Target, a SPOR domain-containing protein from Eubacteriales: MNRYFELGVYEKEKSDGTGVLGRYSSFNEAKEAINSFNKEDNQIFIIDELEEQDDNSVRQLGEWLYR

Starting antibody Fv, with each chain numbered sequentially: VH: EVQLVESGGGLVQPGGSLRLSCAASGFPFGQGYMSWVRQAPGKGLEWVASIIAQFDDTDYADSVKGRFTISADTSKNTAYLQMNSLRAEDTAVYYCARFRLLYRSFQLWGQGTLVTVSS VL: DIQMTQSPSSLSASVGDRVTITCRASQDISSNLAWYQQKPGKAPKLLIYSTSIRHSGVPSRFSGSGSGTDFTLTISSLQPEDFATYYCQQYYKGPPTFGQGTKVEIK

The two are predicted to dock like this:
Amino acid sequence: MNRYFELGVYEKEKSDGTGVLGRYSSFNEAKEAINSFNKEDNQIFIIDELEEQDDNSVRQLGEWLYR
Amino acid sequence: EVQLVESGGGLVQPGGSLRLSCAASGFPFGQGYMSWVRQAPGKGLEWVASIIAQFDDTDYADSVKGRFTISADTSKNTAYLQMNSLRAEDTAVYYCARFRLLYRSFQLWGQGTLVTVSS
Amino acid sequence: DIQMTQSPSSLSASVGDRVTITCRASQDISSNLAWYQQKPGKAPKLLIYSTSIRHSGVPSRFSGSGSGTDFTLTISSLQPEDFATYYCQQYYKGPPTFGQGTKVEIK
Repeated sequence: MNRYFELGVYEKEKSDGTGVLGRYSSFNEAKEAINSFNKEDNQIFIIDELEEQDDNSVRQLGEWLYR
Repeated sequence: EVQLVESGGGLVQPGGSLRLSCAASGFPFGQGYMSWVRQAPGKGLEWVASIIAQFDDTDYADSVKGRFTISADTSKNTAYLQMNSLRAEDTAVYYCARFRLLYRSFQLWGQGTLVTVSS
Repeated sequence: DIQMTQSPSSLSASVGDRVTITCRASQDISSNLAWYQQKPGKAPKLLIYSTSIRHSGVPSRFSGSGSGTDFTLTISSLQPEDFATYYCQQYYKGPPTFGQGTKVEIK
């Protein structure tokens, strides 16, 4: 079982306004990584806690939003 | 396993009140984007209310504004929908659902709880 | 709010048929379109997000296409378990809104 944290960004009212920025082994690493990006007013940063199953499917275990 | 379980539905008279609960289990879901979506008998899906607890942001469909209040208690992993001044047209199955903003979709749904507003 | 209009409202089909359902948005939503399947007495289940990306565990016979205002869900070879009602949903901007549904019935 493989648990990880995915950092992404959502941009309001943009045609391609979401994207994955990185993957991290801990919540704190993902949260600290936000500081390395130039945040824009229309952006929401998203940390998803994910778990890869034995059949390679992925379950979401948690989600945190930052603006 | 991550689940959402709604409760609190039932039969109520017009003008009455009900409080629905949506308990998340299996793992702390964080403070993500939680919504209530309802479905009147034989009808389609209608978004009702959303909360982003991290931002203290709530939003409501025009049809329920001023009558319904969404809230969350992250220590209990539970969201609530307080429904006041209920009307016959509020009769529906009420689903709670987790909206994943990165994917712009409702990826986890509860089984629903029935609210019937009838004299 | 962005209105979503599905067509047809219902259709009858046989196992093995190719089924096409359309969804039209009242304004350009780019690719911000999801599809759900709902069986009687059950909660909706996500099939496709971002127009064409299948959710985990969704069979490859389901595919989505489109952009802007016109979108299509296709079931390439209808199976007995696919008789259900299908909904589209947008979130280019809030609030999320749904189409009125398309019921797929046994012919």

All structures and binding outcomes here are computed predictions, not experimental measurements.

## Step 1: VH 55 and 98

With VH phenylalanine 55 to aspartate and VH arginine 98 to leucine, predicted affinity falls sharply from the baseline, which remains the starting design. There, VH Phe55 rests against target Ile44, Leu65, Tyr66 and Arg67, and VH Arg98 hydrogen-bonds to target Gln60. The variant cannot be placed reliably. A carboxylate probably suits the largely nonpolar patch poorly, although neither swap is isolated.

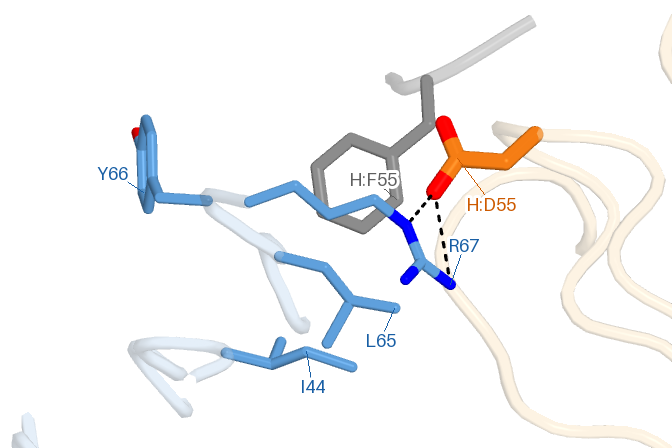
VH phenylalanine 55 to aspartate (old side chain gray, new orange), with target Ile44, Leu65, Tyr66 and Arg67 in blue. In every panel, a dashed line is a polar contact in that particular model; some don't hold up in repeat predictions, and the text doesn't count them.

## Step 2: VH 55 and VL 56

For VH phenylalanine 55 to tryptophan with VL serine 56 to aspartate, modelled binding is essentially unchanged, and the baseline stays. VH Trp55 covers the same patch as phenylalanine, suggesting room for a larger ring. VL Asp56 turns a marginal contact into packing with target Ser57 and a hydrogen bond to the target Val58 backbone, while packing at target Gln60 and Leu61 diminishes.

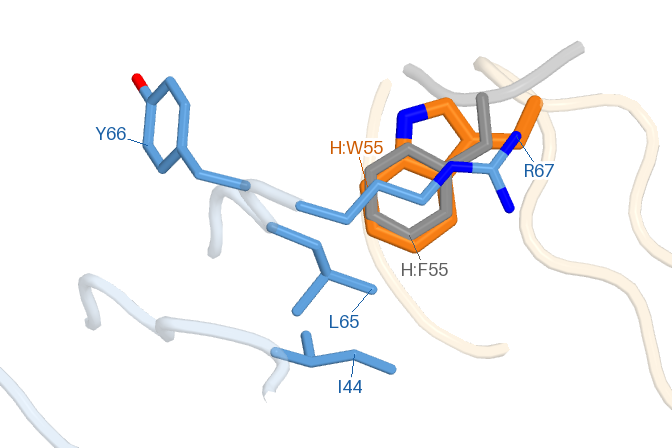
VH phenylalanine 55 to tryptophan, with target Ile44, Leu65, Tyr66 and Arg67.

## Step 3: VH 29 and VL 31

VH phenylalanine 29 to glycine with VL serine 31 to threonine seems to leave predicted affinity intact, and neither is kept. Neither original residue engages the target consistently, and VH Gly29 only grazes target Trp64, which may explain the tolerance.

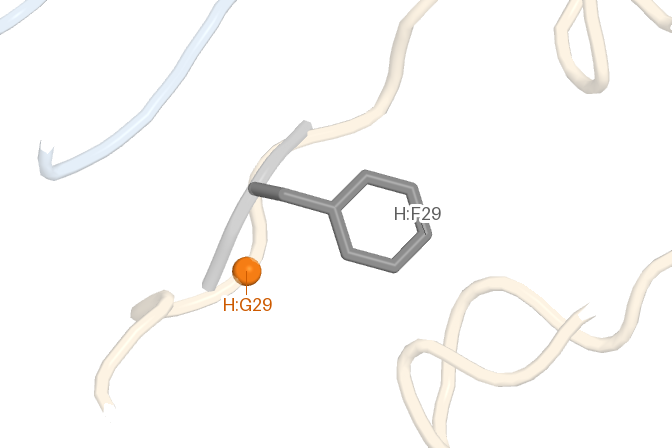
VH phenylalanine 29 to glycine, with the old binder superposed on the new pose.

## Step 4: VH 29 and 100

Carrying VH phenylalanine 29 to leucine and VH arginine 100 to lysine, the binder is expected to attach about as firmly as the baseline, which stands. VH position 29 still lacks a stable contact. VH Arg100 forms a salt bridge with target Asp48, whereas the shorter lysine only brushes it. The pose moves, and a new hydrogen bond from VL Tyr91 to target Tyr10 may compensate.

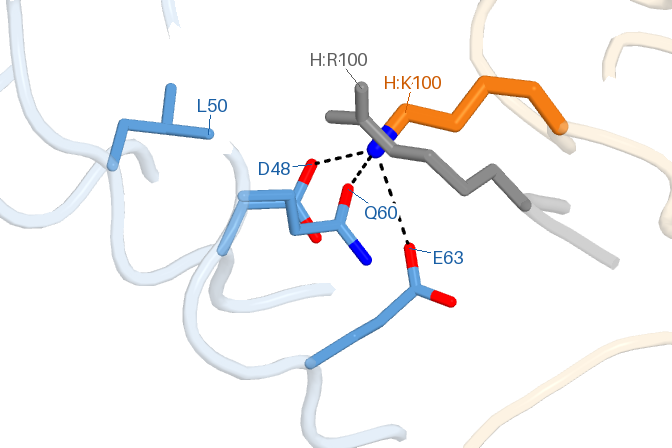
VH arginine 100 to lysine, with target Asp48, Leu50, Gln60 and Glu63.

## Step 5: VH 55 and 57

The variant with VH phenylalanine 55 to aspartate and VH aspartate 57 to tyrosine is predicted to bind far less avidly and is discarded. The swaps remove the ring on the target Ile44 patch and the salt bridge to target Arg67, and no dependable pose emerges. Aspartate at VH 55, shared with step 1, is the likeliest cause.

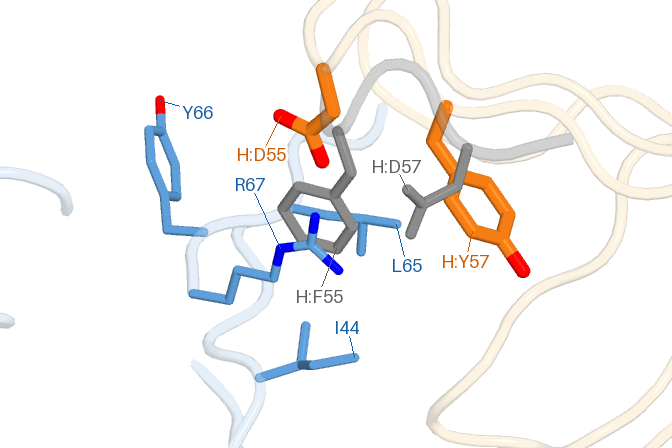
VH phenylalanine 55 to aspartate and aspartate 57 to tyrosine, superposed on the earlier pose, with target Ile44 and Leu65 to Arg67.

## Step 6: VH 32 and 54

With VH glycine 32 to serine and VH glutamine 54 to glycine, predicted affinity goes down, so the baseline holds. VH position 32 loses a faint contact with target Glu63, and VH Gly54 has no side chain to lay against target Leu65. VH Gln31 now engages that leucine, apparently without making up the loss. Altered loop flexibility may also contribute.

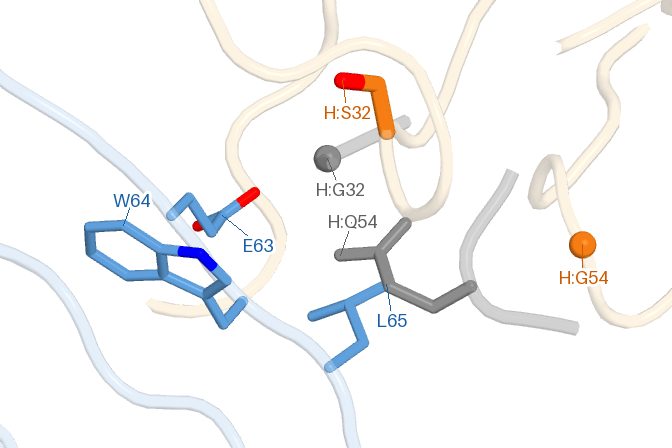
VH glutamine 54 to glycine and glycine 32 to serine, with target Glu63, Trp64 and Leu65.

## Step 7: VH 27 and 98

For VH phenylalanine 27 to tyrosine with VH arginine 98 to threonine, computed binding stays near the baseline, and neither swap is retained. Their respective contacts with target Leu61 and Gln60 disappear. The binder repositions, with VH Asp57 gaining a salt bridge to target Lys12. Both original residues look replaceable, which points further toward VH Asp55 as the cause in step 1.

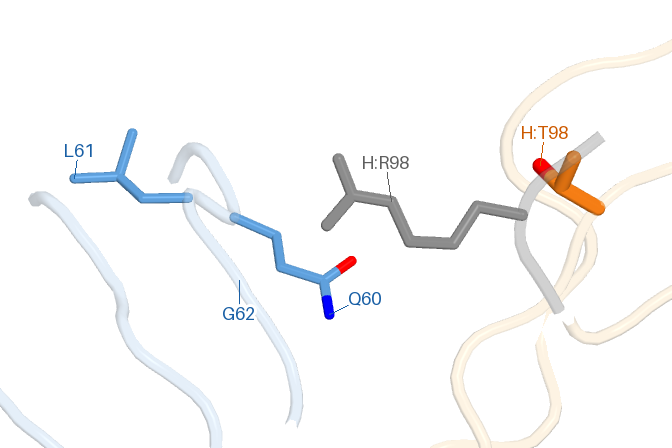
VH arginine 98 to threonine, with target Gln60, Leu61 and Gly62.

## Step 8: VH 101 and 102

VH leucine 101 to isoleucine with VH leucine 102 to isoleucine appears to diminish predicted affinity, and both leucines stay. VH Ile101 still meets target Tyr10 and Ile46, while VH Ile102 keeps target Gly8 and Gly19 but loses Thr18. Packing at target Gln60 and Leu61 also thins. Branching near the backbone may fit this strand surface less well, though the contacts offer little explanation.

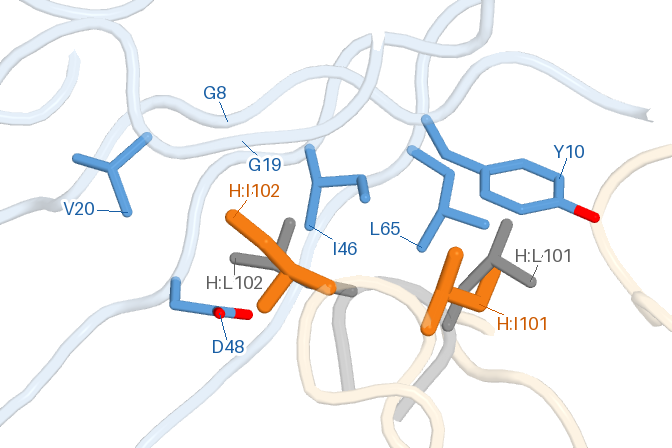
VH leucines 101 and 102 to isoleucine, with target Gly8, Tyr10, Gly19 and Ile46.

## Step 9: VH 55 and 101

Carrying VH phenylalanine 55 to leucine and VH leucine 101 to isoleucine, the binder is expected to attach less firmly, leaving the baseline in place. VH Leu55 loses target Tyr66, although its backbone gains a hydrogen bond to target Arg67. VH Ile101 keeps the leucine's partners. Reduced coverage of the patch could matter, but so could the isoleucine shared with step 8.

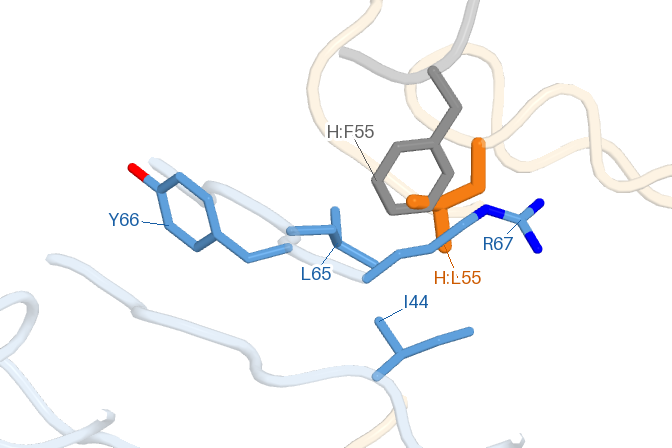
VH phenylalanine 55 to leucine, with target Ile44, Leu65, Tyr66 and Arg67.

## Step 10: VH 27 and VL 91

The variant with VH phenylalanine 27 to isoleucine and VL tyrosine 91 to valine is predicted to bind about as well as the baseline and is not adopted. VH position 27 trades target Leu61 for Gln60 and Gly62, and VL position 91 gives up a glancing contact with target Tyr10. Neither ring appears essential here.

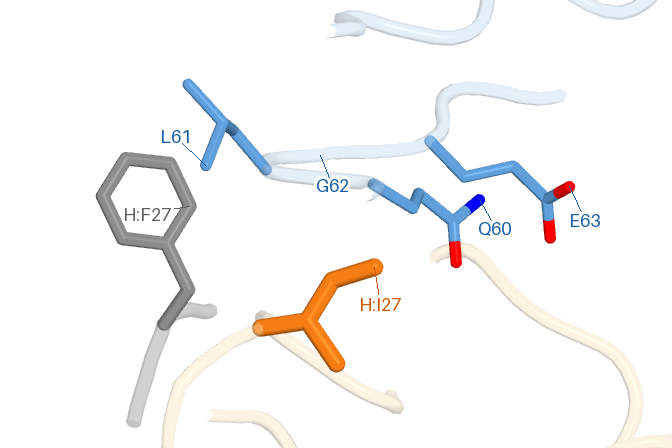
VH phenylalanine 27 to isoleucine, with the old binder superposed on the new pose, beside target Gln60 to Glu63.

## Step 11: VH 101 and 104

With VH leucine 101 to phenylalanine and VH arginine 104 to histidine, predicted affinity drops, and the baseline is retained. In a shifted pose, VH Phe101 adds packing with target Leu65 and a backbone hydrogen bond to target Glu63. VH His104 meets target Thr18 instead of Tyr10, and VH Arg98 releases target Gln60. Losing the arginine's packing against target Tyr10 may outweigh the gains, but the swaps cannot be separated.

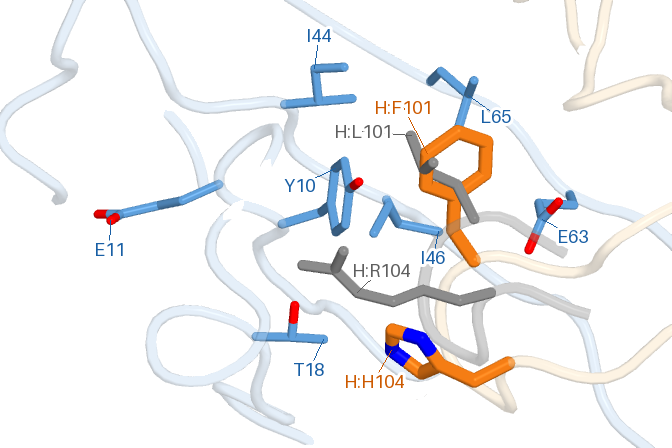
VH leucine 101 to phenylalanine and arginine 104 to histidine, with target Tyr10, Thr18, Glu63 and Leu65.

## Step 12: VH 102 and 104

For VH leucine 102 to valine with VH arginine 104 to valine, modelled binding deteriorates, and both are dropped. VH Val102 stays over target Gly8 and Gly19 but exchanges Thr18 for Ile46, and VH Val104 still touches target Tyr10. The pose changes, costing VH Gln54 its packing with target Leu65. Shorter side chains plausibly fill this surface less completely.

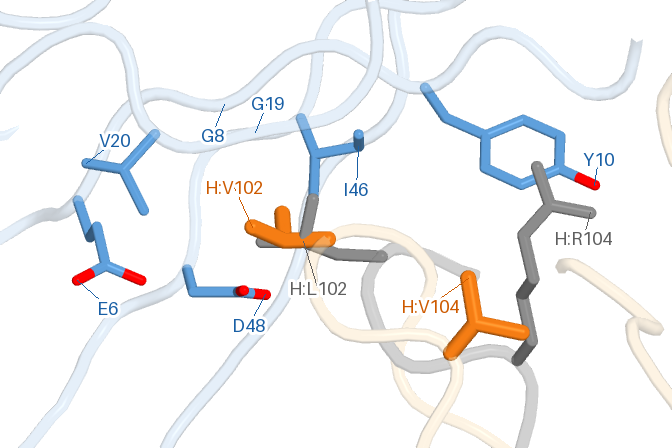
VH leucine 102 and arginine 104 to valine, with target Gly8, Tyr10, Gly19 and Ile46.

## Step 13: VH 55 and 102

VH phenylalanine 55 to leucine with VH leucine 102 to aspartate seems to diminish predicted affinity greatly, and the baseline stands. No reliable binding pose results. Because VH Leu55 accompanies a smaller loss in step 9, suspicion falls on the aspartate. It would put a charge where leucine covers target Gly8 and Gly19, near the acidic target Glu6 and Asp48.

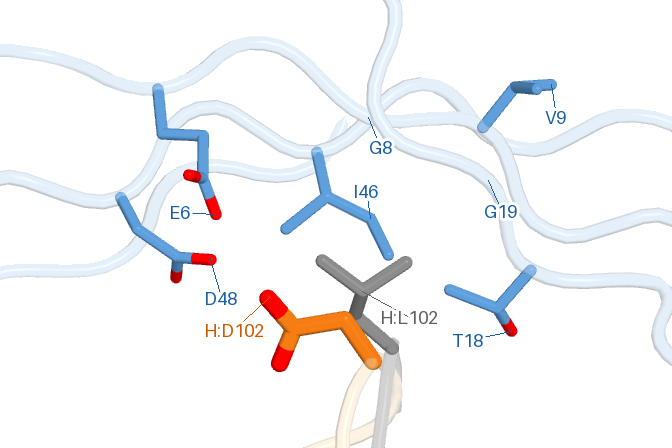
VH leucine 102 to aspartate, with target Glu6, Gly8, Gly19 and Asp48.

## Step 14: VH 27 and 100

Carrying VH phenylalanine 27 to leucine and VH arginine 100 to asparagine, the binder is expected to attach more firmly and becomes the baseline. VH Leu27 leaves target Leu61, and VH Asn100 replaces the salt bridge with hydrogen bonds to target Asp48, Gln60 and Glu63. As the pose adjusts, the VH Leu101 backbone bonds to target Glu63, VH Leu102 reaches target Val20, and VH Asp59 pairs with target Lys12. The compact amide may let the loop settle closer, although its effect is not isolated.

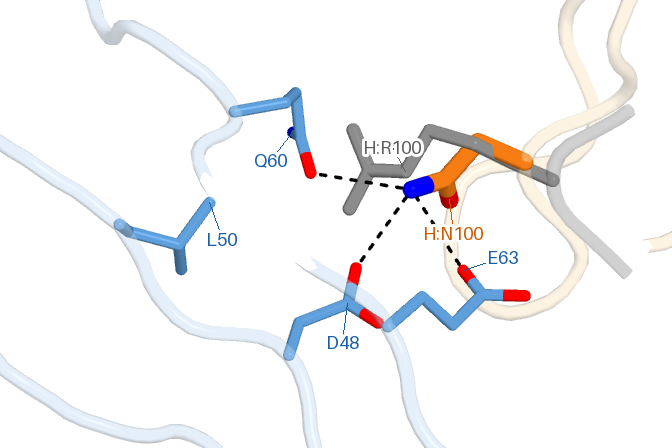
VH arginine 100 to asparagine, with target Asp48, Leu50, Gln60 and Glu63.

## Step 15: VH 33 and 107

The variant with VH tyrosine 33 to alanine and VH glutamine 107 to asparagine is predicted to bind more avidly than the new baseline, and both carry forward. VH Asn107 hydrogen-bonds to target Gln60, where glutamine only packed. VH position 33 has no consistent contact in either form, and VH Asp59 trades its salt bridge to target Lys12 for packing. The gain may reflect the new bond or an indirect effect of removing the ring.

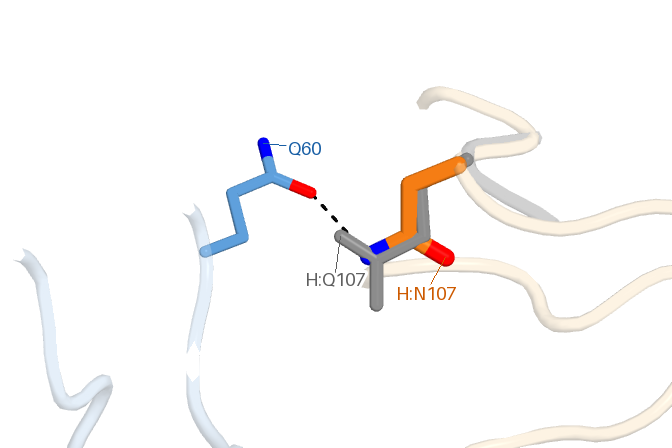
VH glutamine 107 to asparagine, with target Gln60.

## Step 16: VH 31 and 54

With VH glutamine 31 to aspartate and VH glutamine 54 to lysine, predicted affinity stays about the same, and neither is kept. VH Asp31 replaces fleeting contacts with packing against target Trp64 and a hydrogen bond to the target Leu65 backbone. VH Lys54 preserves the glutamine's bond to that backbone. The added contacts bring no evident benefit.

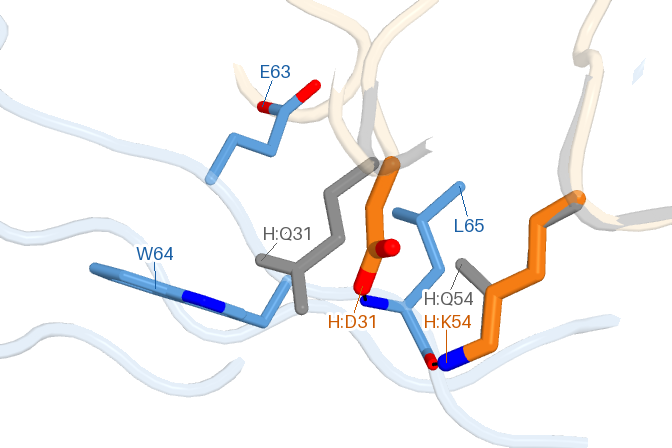
VH glutamine 31 to aspartate and glutamine 54 to lysine, with target Glu63, Trp64 and Leu65.

## Step 17: VH 99 and VL 31

For VH phenylalanine 99 to leucine with VL serine 31 to asparagine, computed binding improves, and both enter the baseline. Before and after, VH position 99 only skims target Glu63 and VL position 31 has no lasting contact. The effect is probably indirect, as VH Arg104 gains a hydrogen bond to the target Glu11 backbone and packing with target Thr18.

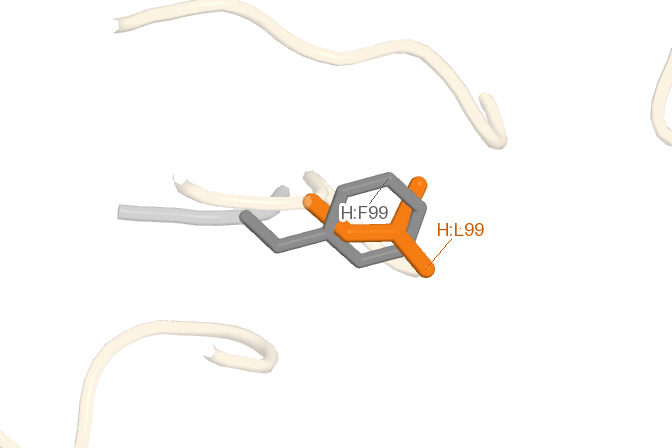
VH phenylalanine 99 to leucine.

## The resulting design

The best design overall, from step 17: VH: EVQLVESGGGLVQPGGSLRLSCAASGLPFGQGAMSWVRQAPGKGLEWVASIIAQFDDTDYADSVKGRFTISADTSKNTAYLQMNSLRAEDTAVYYCARLNLLYRSFNLWGQGTLVTVSS VL: DIQMTQSPSSLSASVGDRVTITCRASQDISNNLAWYQQKPGKAPKLLIYSTSIRHSGVPSRFSGSGSGTDFTLTISSLQPEDFATYYCQQYYKGPPTFGQGTKVEIK

It combines VH Leu27, Ala33, Leu99, Asn100 and Asn107 with VL Asn31. It is predicted to bind far better than the start, through a confidently modelled interface.

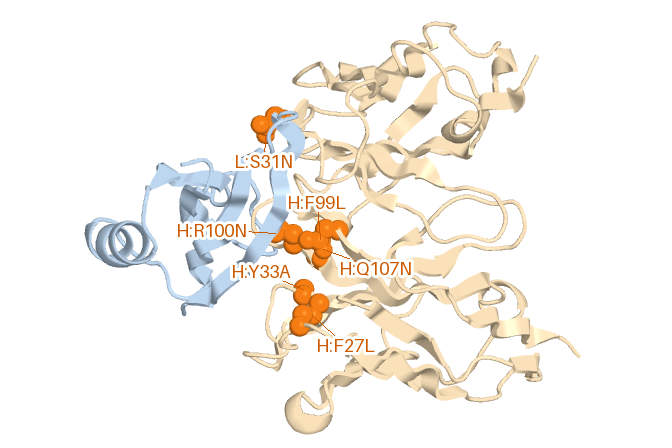
The final complex, with the target pale blue, the binder pale orange and side chains differing from the start as orange spheres.

## What the predictions favor

The predictions favor a VH CDR3 loop that combines nonpolar packing with neutral hydrogen-bond donors. VH Leu101 and Leu102 cover target Gly8, Tyr10, Val20, Ile46 and Leu65. Around them, VH Asn100 bonds to target Asp48 and Glu63, VH Tyr103 to target Glu6, and VH Asn107 to target Gln60, while the long VH Arg104 spans target Tyr10, Glu11 and Thr18.

They also favor phenylalanine or tryptophan at VH 55, against target Ile44 and Leu65 to Arg67, and a donor such as glutamine or lysine at VH 54. VH Asp57 pairs with target Lys12, and VL Ile53, Arg54 and Ser56 line the target from Asp55 to Arg59.

They most strongly disfavor variants with aspartate at VH 55 or 102, followed by those that otherwise replace VH Leu101, Leu102 or Arg104, or put glycine at VH 54. Because every swap comes paired with another, these preferences remain inferences.